# A minibinder against a DUF2887 protein, mutation by mutation

Our target is a DUF2887 domain-containing protein from Synechococcales, possibly just one domain of it: MVLLEVQMHPDSGFHHRLAAQSCRFLQKYPQVEHLEVVVITPHQRIGLGPTKLPRLLQVLLQEVHWISLEALQCGA

And here is the starting design, a 69-residue minibinder: NRIIIEQDGEEYVLSEDLSDKVVKRIPEIFFKIGKRSGAKVVVKPISKNRIDIIIESKDSKLKVIIYLN

Modelled complex:
Amino acid sequence: MVLLEVQMHPDSGFHHRLAAQSCRFLQKYPQVEHLEVVVITPHQRIGLGPTKLPRLLQVLLQEVHWISLEALQCGA
Amino acid sequence: NRIIIEQDGEEYVLSEDLSDKVVKRIPEIFFKIGKRSGAKVVVKPISKNRIDIIIESKDSKLKVIIYLN
Repeated sequence: MVLLEVQMHPDSGFHHRLAAQSCRFLQKYPQVEHLEVVVITPHQRIGLGPTKLPRLLQVLLQEVHWISLEALQCGA
Repeated sequence: NRIIIEQDGEEYVLSEDLSDKVVKRIPEIFFKIGKRSGAKVVVKPISKNRIDIIIESKDSKLKVIIYLN
């Protein structure tokens, strides 16, 4: 199962919101064995909130597939 | 070129005026992610100007629509 988020604007609470949404999704579908979370952003500099996060959130965010449209345009 | 994303009855225009490089990369990325999730992934060449990527699991459907210039 793939959960896709398109975040085109700054949101200082994004990291916490994404983690909460991902966990609520798994709670709603307890039979899901594999979940991939994808986030699309316009560029890497978009402000999504604090970088110092609890380890649990850090681990969860490391599993997210980040797609930056600007980076793809520029060959990254 | 442009990409439209349709998920669970909602539609997002990702961007317009995408380069051929970006358009070529997006199918590969979603195919890999969809397969890793255990979803059924089908790439359908609808026409010479449209490719659909369908990522389907029991409880959800994600469709990535690629329009080629």

The target site includes strands carrying M1, V2, L4, V38 and I67, helical residues L69, L72 and Q73, and nearby loops. Every structure and binding effect you will meet is a computed estimate, presumably a reasonable one, and none has been measured. At the outset, the binder has no reliably predicted position on the target.

## R25W

We begin with R25W, in the binder's helix. The predicted hold on the target is looser. Neither the arginine nor the tryptophan version docks convincingly, so contacts cannot tell us why.

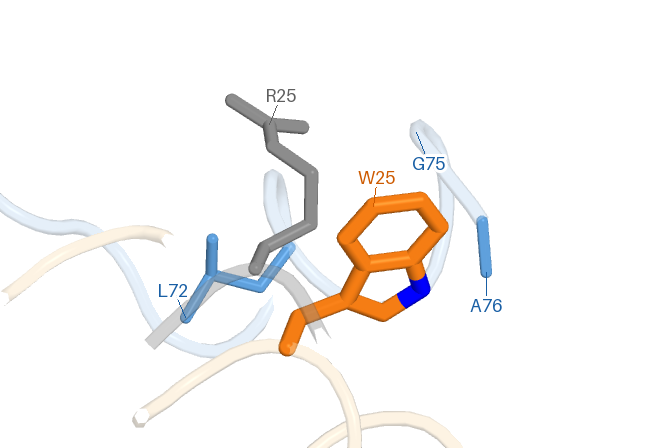
R25W near target L72, G75 and A76, with the old side chain gray, the new one orange and the target blue. Each close-up shows one of several predicted models, with close polar atoms joined by dashes; the discussion ignores those that don't recur across predictions.

## S19L

With S19L, in a binder loop, modelled engagement falls below that of the starting design. A small polar side chain becomes hydrophobic, but the docking remains too uncertain to interpret. We keep serine.

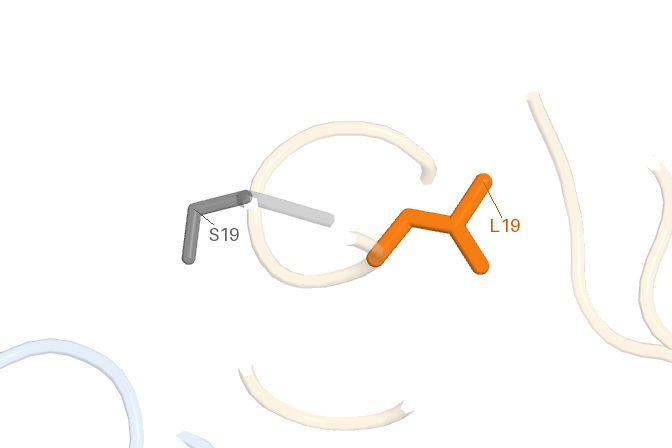
S19L, with the old binder laid onto the new pose and no target residue close enough to draw.

## D59Y

With D59Y in another loop, the binder is expected to outbind the starting design. Previously there was no dependable pose. Now the tyrosine packs against target Y29 and V32 and hydrogen-bonds to Q31. A ring with a polar tip plausibly suits this mixed patch better than a short carboxylate. This becomes the best design so far.

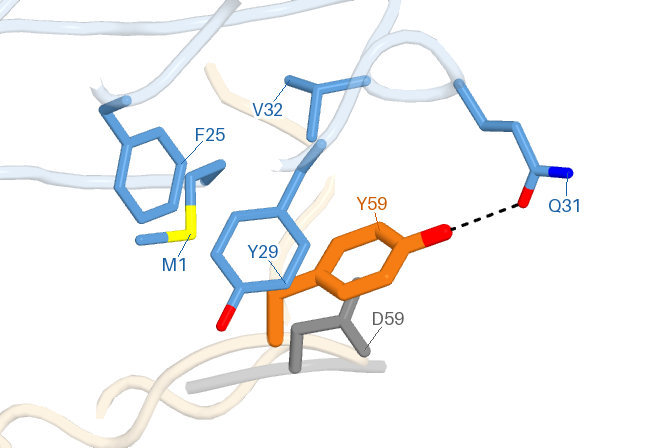
D59Y beside target M1, F25, Y29, Q31 and V32.

## Y12V/I33E

Next comes a pair, Y12V/I33E, and the predicted hold is far looser. Binder Y12, on the second strand, rested on target V6, while I33, in the helix, sat against target V2, E36, V38 and H65. With both replaced, the pose becomes unreliable. Valine has less reach than tyrosine, and glutamate would bring charge beside two valines and another acid. Either could hurt, and we cannot separate them.

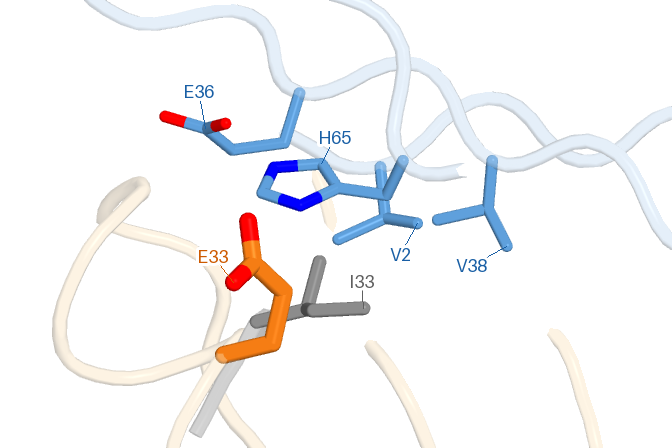
I33E with target V2, E36, V38 and H65, the variant laid onto the earlier design's pose.

## S37A

S37A, in the helix, leaves computed engagement comparable to the best design so far. Alanine loses serine's side-chain hydrogen bond to the backbone of target M1, but keeps the bond between the backbones and the packing on target M1 and E36. The hydroxyl seems dispensable here, though serine stays.

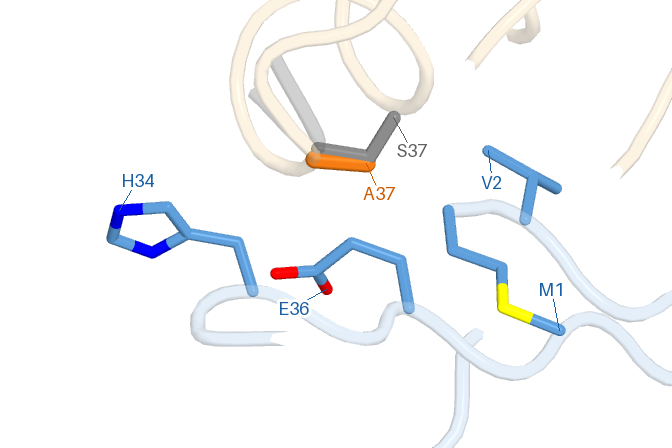
S37A among target M1, V2, H34 and E36.

## L62S

With L62S on its fifth strand, the binder is predicted to underperform the best design so far. Leucine lay against target V2 and L4; with serine, no trustworthy pose emerges. A small polar group probably cannot cover those hydrophobic side chains, so leucine remains.

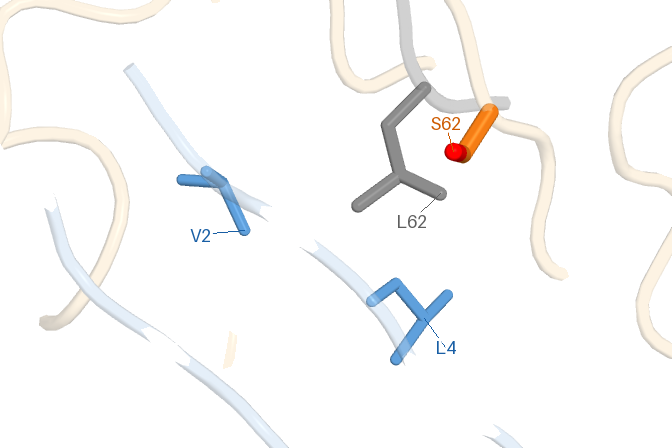
L62S facing target V2 and L4.

## S60A

Take S60A, in a loop: the modelled hold is neither tighter nor looser. Both side chains lean on target M1, suggesting that this contact needs no hydroxyl. The mutation is not carried forward.

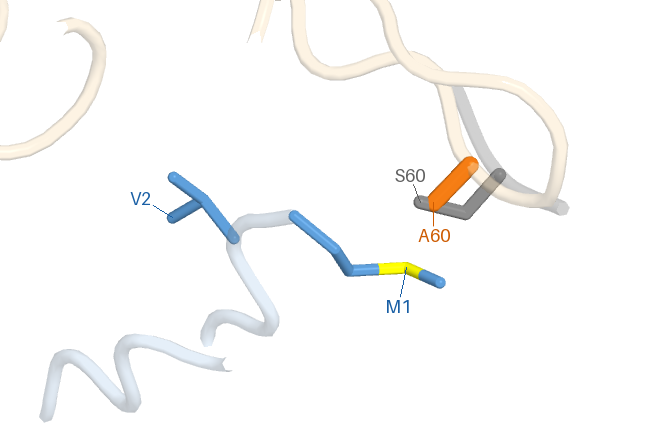
S60A next to target M1 and V2.

## K21Q

Back in the helix, K21Q gives predicted engagement on a par with the best design so far. Lysine hydrogen-bonded to the backbone of target G75, whereas glutamine only brushes target L72 through G75. Meanwhile binder L14 gains packing on target L69. The lost bond may be minor, or offset by that gain. We stay with lysine.

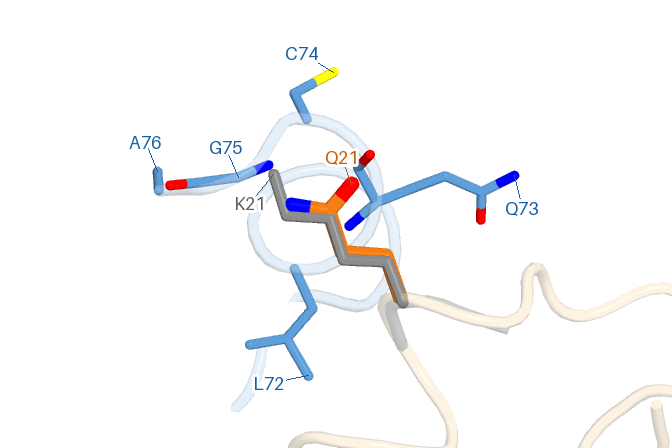
K21Q alongside target L72, Q73, C74, G75 and A76.

## L62T

With L62T, the binder is expected to fall short of the best design so far. Where leucine packed on target V2 and L4, threonine just grazes L4, and binder F30 also loses its packing on target I67. Like serine, threonine seems too short and polar for this patch.

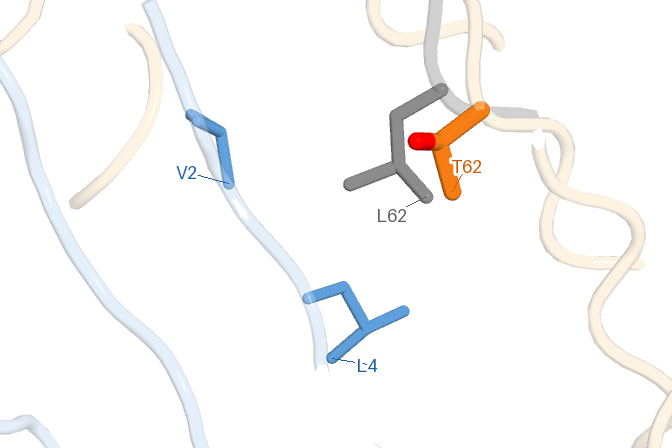
L62T opposite target V2 and L4.

## Q7N

Now Q7N, on the first strand: the predicted hold is essentially unchanged. Glutamine hydrogen-bonded to the backbone of target V2 and L4 and packed on L4. Asparagine, one carbon shorter, makes only a glancing contact with L4. The contacts don't explain why this costs so little. Glutamine is retained.

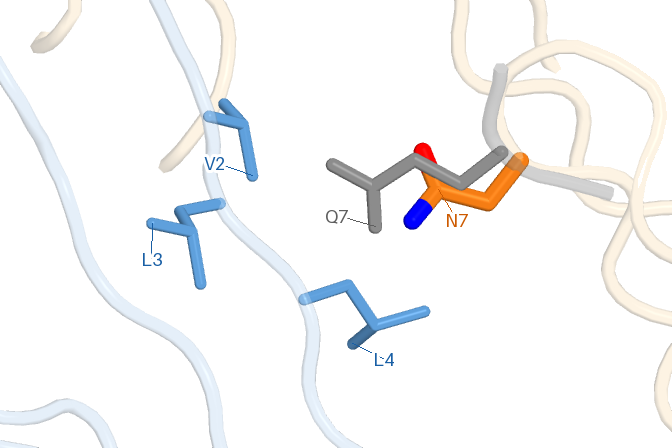
Q7N by target V2, L3 and L4.

## D17G

D17G, in a loop, raises computed engagement far above the best design so far. Aspartate had no consistent target contact, and glycine hardly reaches target L69, so look at the neighbours. Binder L14 now packs on target M8, binder L18 packs on target L69, and binder K21 hydrogen-bonds to the backbone of target Q73. Binder Q7 gives up its packing on target L4.

Glycine allows backbone angles that other residues resist, so it may let the loop settle its leucines against the target. Removing the charge could also help. We carry D17G forward with D59Y.

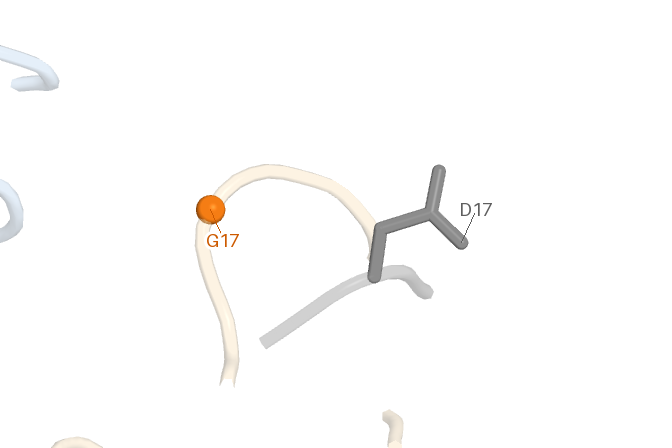
D17G, with the old binder laid onto the new pose and no target residue near enough to show.

## F30L/A39D

With F30L/A39D included, the binder is predicted to outbind the best design so far. In the helix, F30 packed on target L4, V38 and I67, which the smaller leucine only skims. In the following loop, A39 scarcely met target M1, whereas aspartate packs on it and hydrogen-bonds to the backbone of M1 and V2. Elsewhere, binder R25 gains packing on target L72, and binder S37 loses its backbone-to-backbone bond with target M1.

A carboxylate is a natural partner for exposed backbone NH groups, but neither mutation appears alone, so we cannot assign the credit. Both are kept.

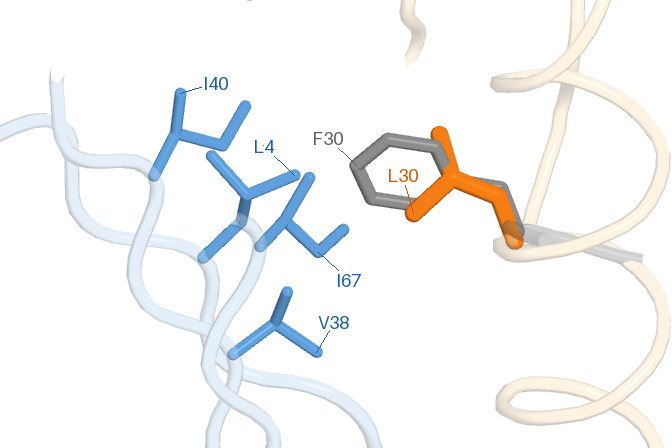
F30L with target L4, V38, I40 and I67.

## K21R

For K21R, the modelled hold stays about the same. Arginine preserves the positive charge and the packing on target Q73, but lacks lysine's hydrogen bond to that residue's backbone. The bond apparently matters little, and the design stays as it was.

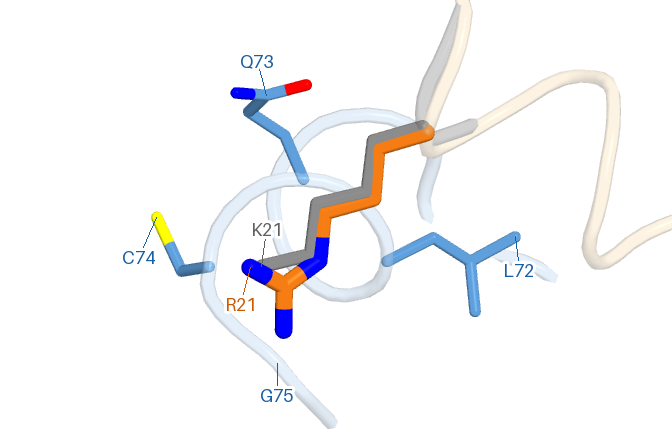
K21R near target L72, Q73, C74 and G75.

## K21I

K21I likewise gives predicted engagement comparable to the best design so far. Isoleucine packs on target Q73 without lysine's hydrogen bond. Binder V22 gains packing on target L69, while binder R25 loses its bond to the backbone of target A76. Having seen glutamine, arginine and isoleucine here, we can infer a tolerant position. Lysine stays.

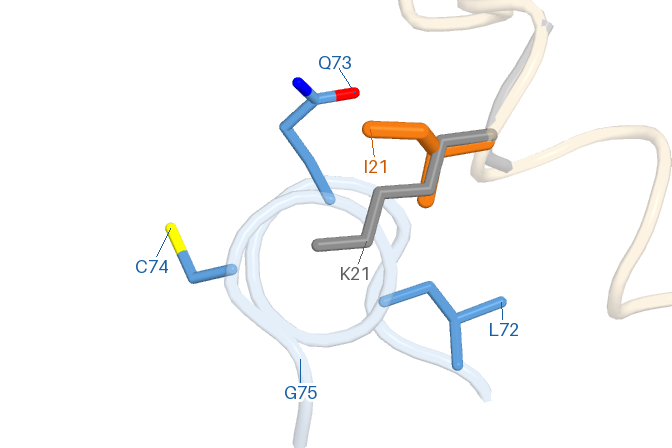
K21I beside target L72, Q73, C74 and G75.

## K58P

With K58P, the binder is expected to track the best design so far closely. Neither residue makes lasting contact with the target. The loop seems to accommodate proline's rigidity, even next to binder Y59, but we do not adopt it.

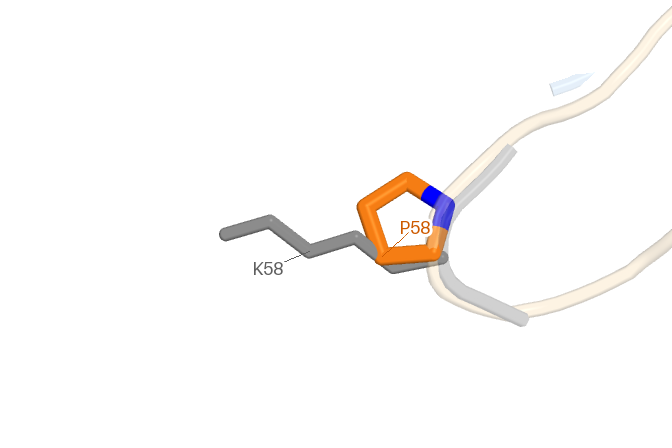
K58P, with no target residue within drawing distance.

## E16D

Consider E16D, also in a loop: the predicted hold is no tighter and no looser. Both acids make only faint contact with target M8 and L69, so shortening the side chain probably changes little. Glutamate remains.

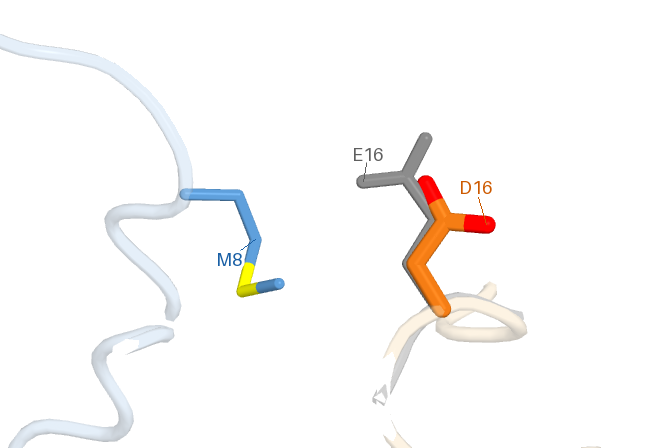
E16D near target M8.

## What this target wants

The best design overall carries D17G/F30L/A39D/D59Y. It is predicted to bind far better than the start, with a confidently modelled interface.

Its sequence is: NRIIIEQDGEEYVLSEGLSDKVVKRIPEILFKIGKRSGDKVVVKPISKNRIDIIIESKYSKLKVIIYLN

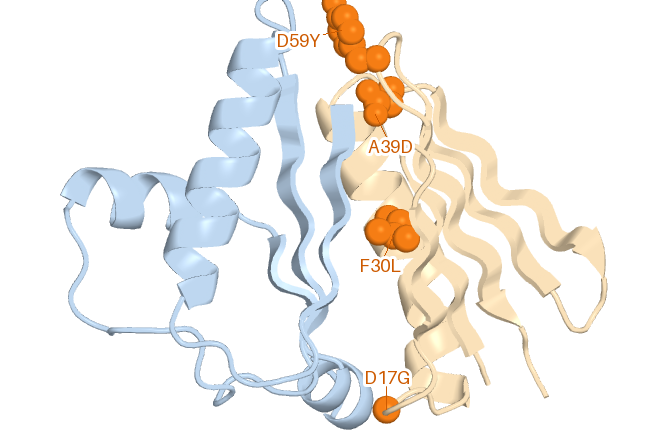
The whole final complex, with the target pale blue, the binder pale orange and the side chains that differ from the start as orange spheres.

So what do the predictions favor? First, hydrophobic cover for the target's strands: binder L62 on target V2 and L4, supported by binder I5 and I55, with binder I33 on target V2 and V38 and binder Y12 on target V6. They disfavor short polar residues at binder position 62, and the Y12V/I33E combination.

Second, they favor glycine at binder position 17, with binder L14 and L18 reaching target M8 and L69. Binder V22, R25 and I29 continue the packing over target L72. Tryptophan at binder position 25 and leucine at 19 fared worse in the predictions, though only before the pose had settled.

Third, they favor tyrosine at binder position 59, against target Y29 and V32, and aspartate at 39, facing the backbone of target M1 and V2, at least when paired with leucine at 30. Binder R36 adds a salt bridge to target E36, though its contribution is untested.

Binder positions 7, 16, 21, 37, 58 and 60 tolerate the substitutions tried, several of which remove hydrogen bonds. On this target, the predictions favor protecting the hydrophobic packing ahead of any one of those bonds.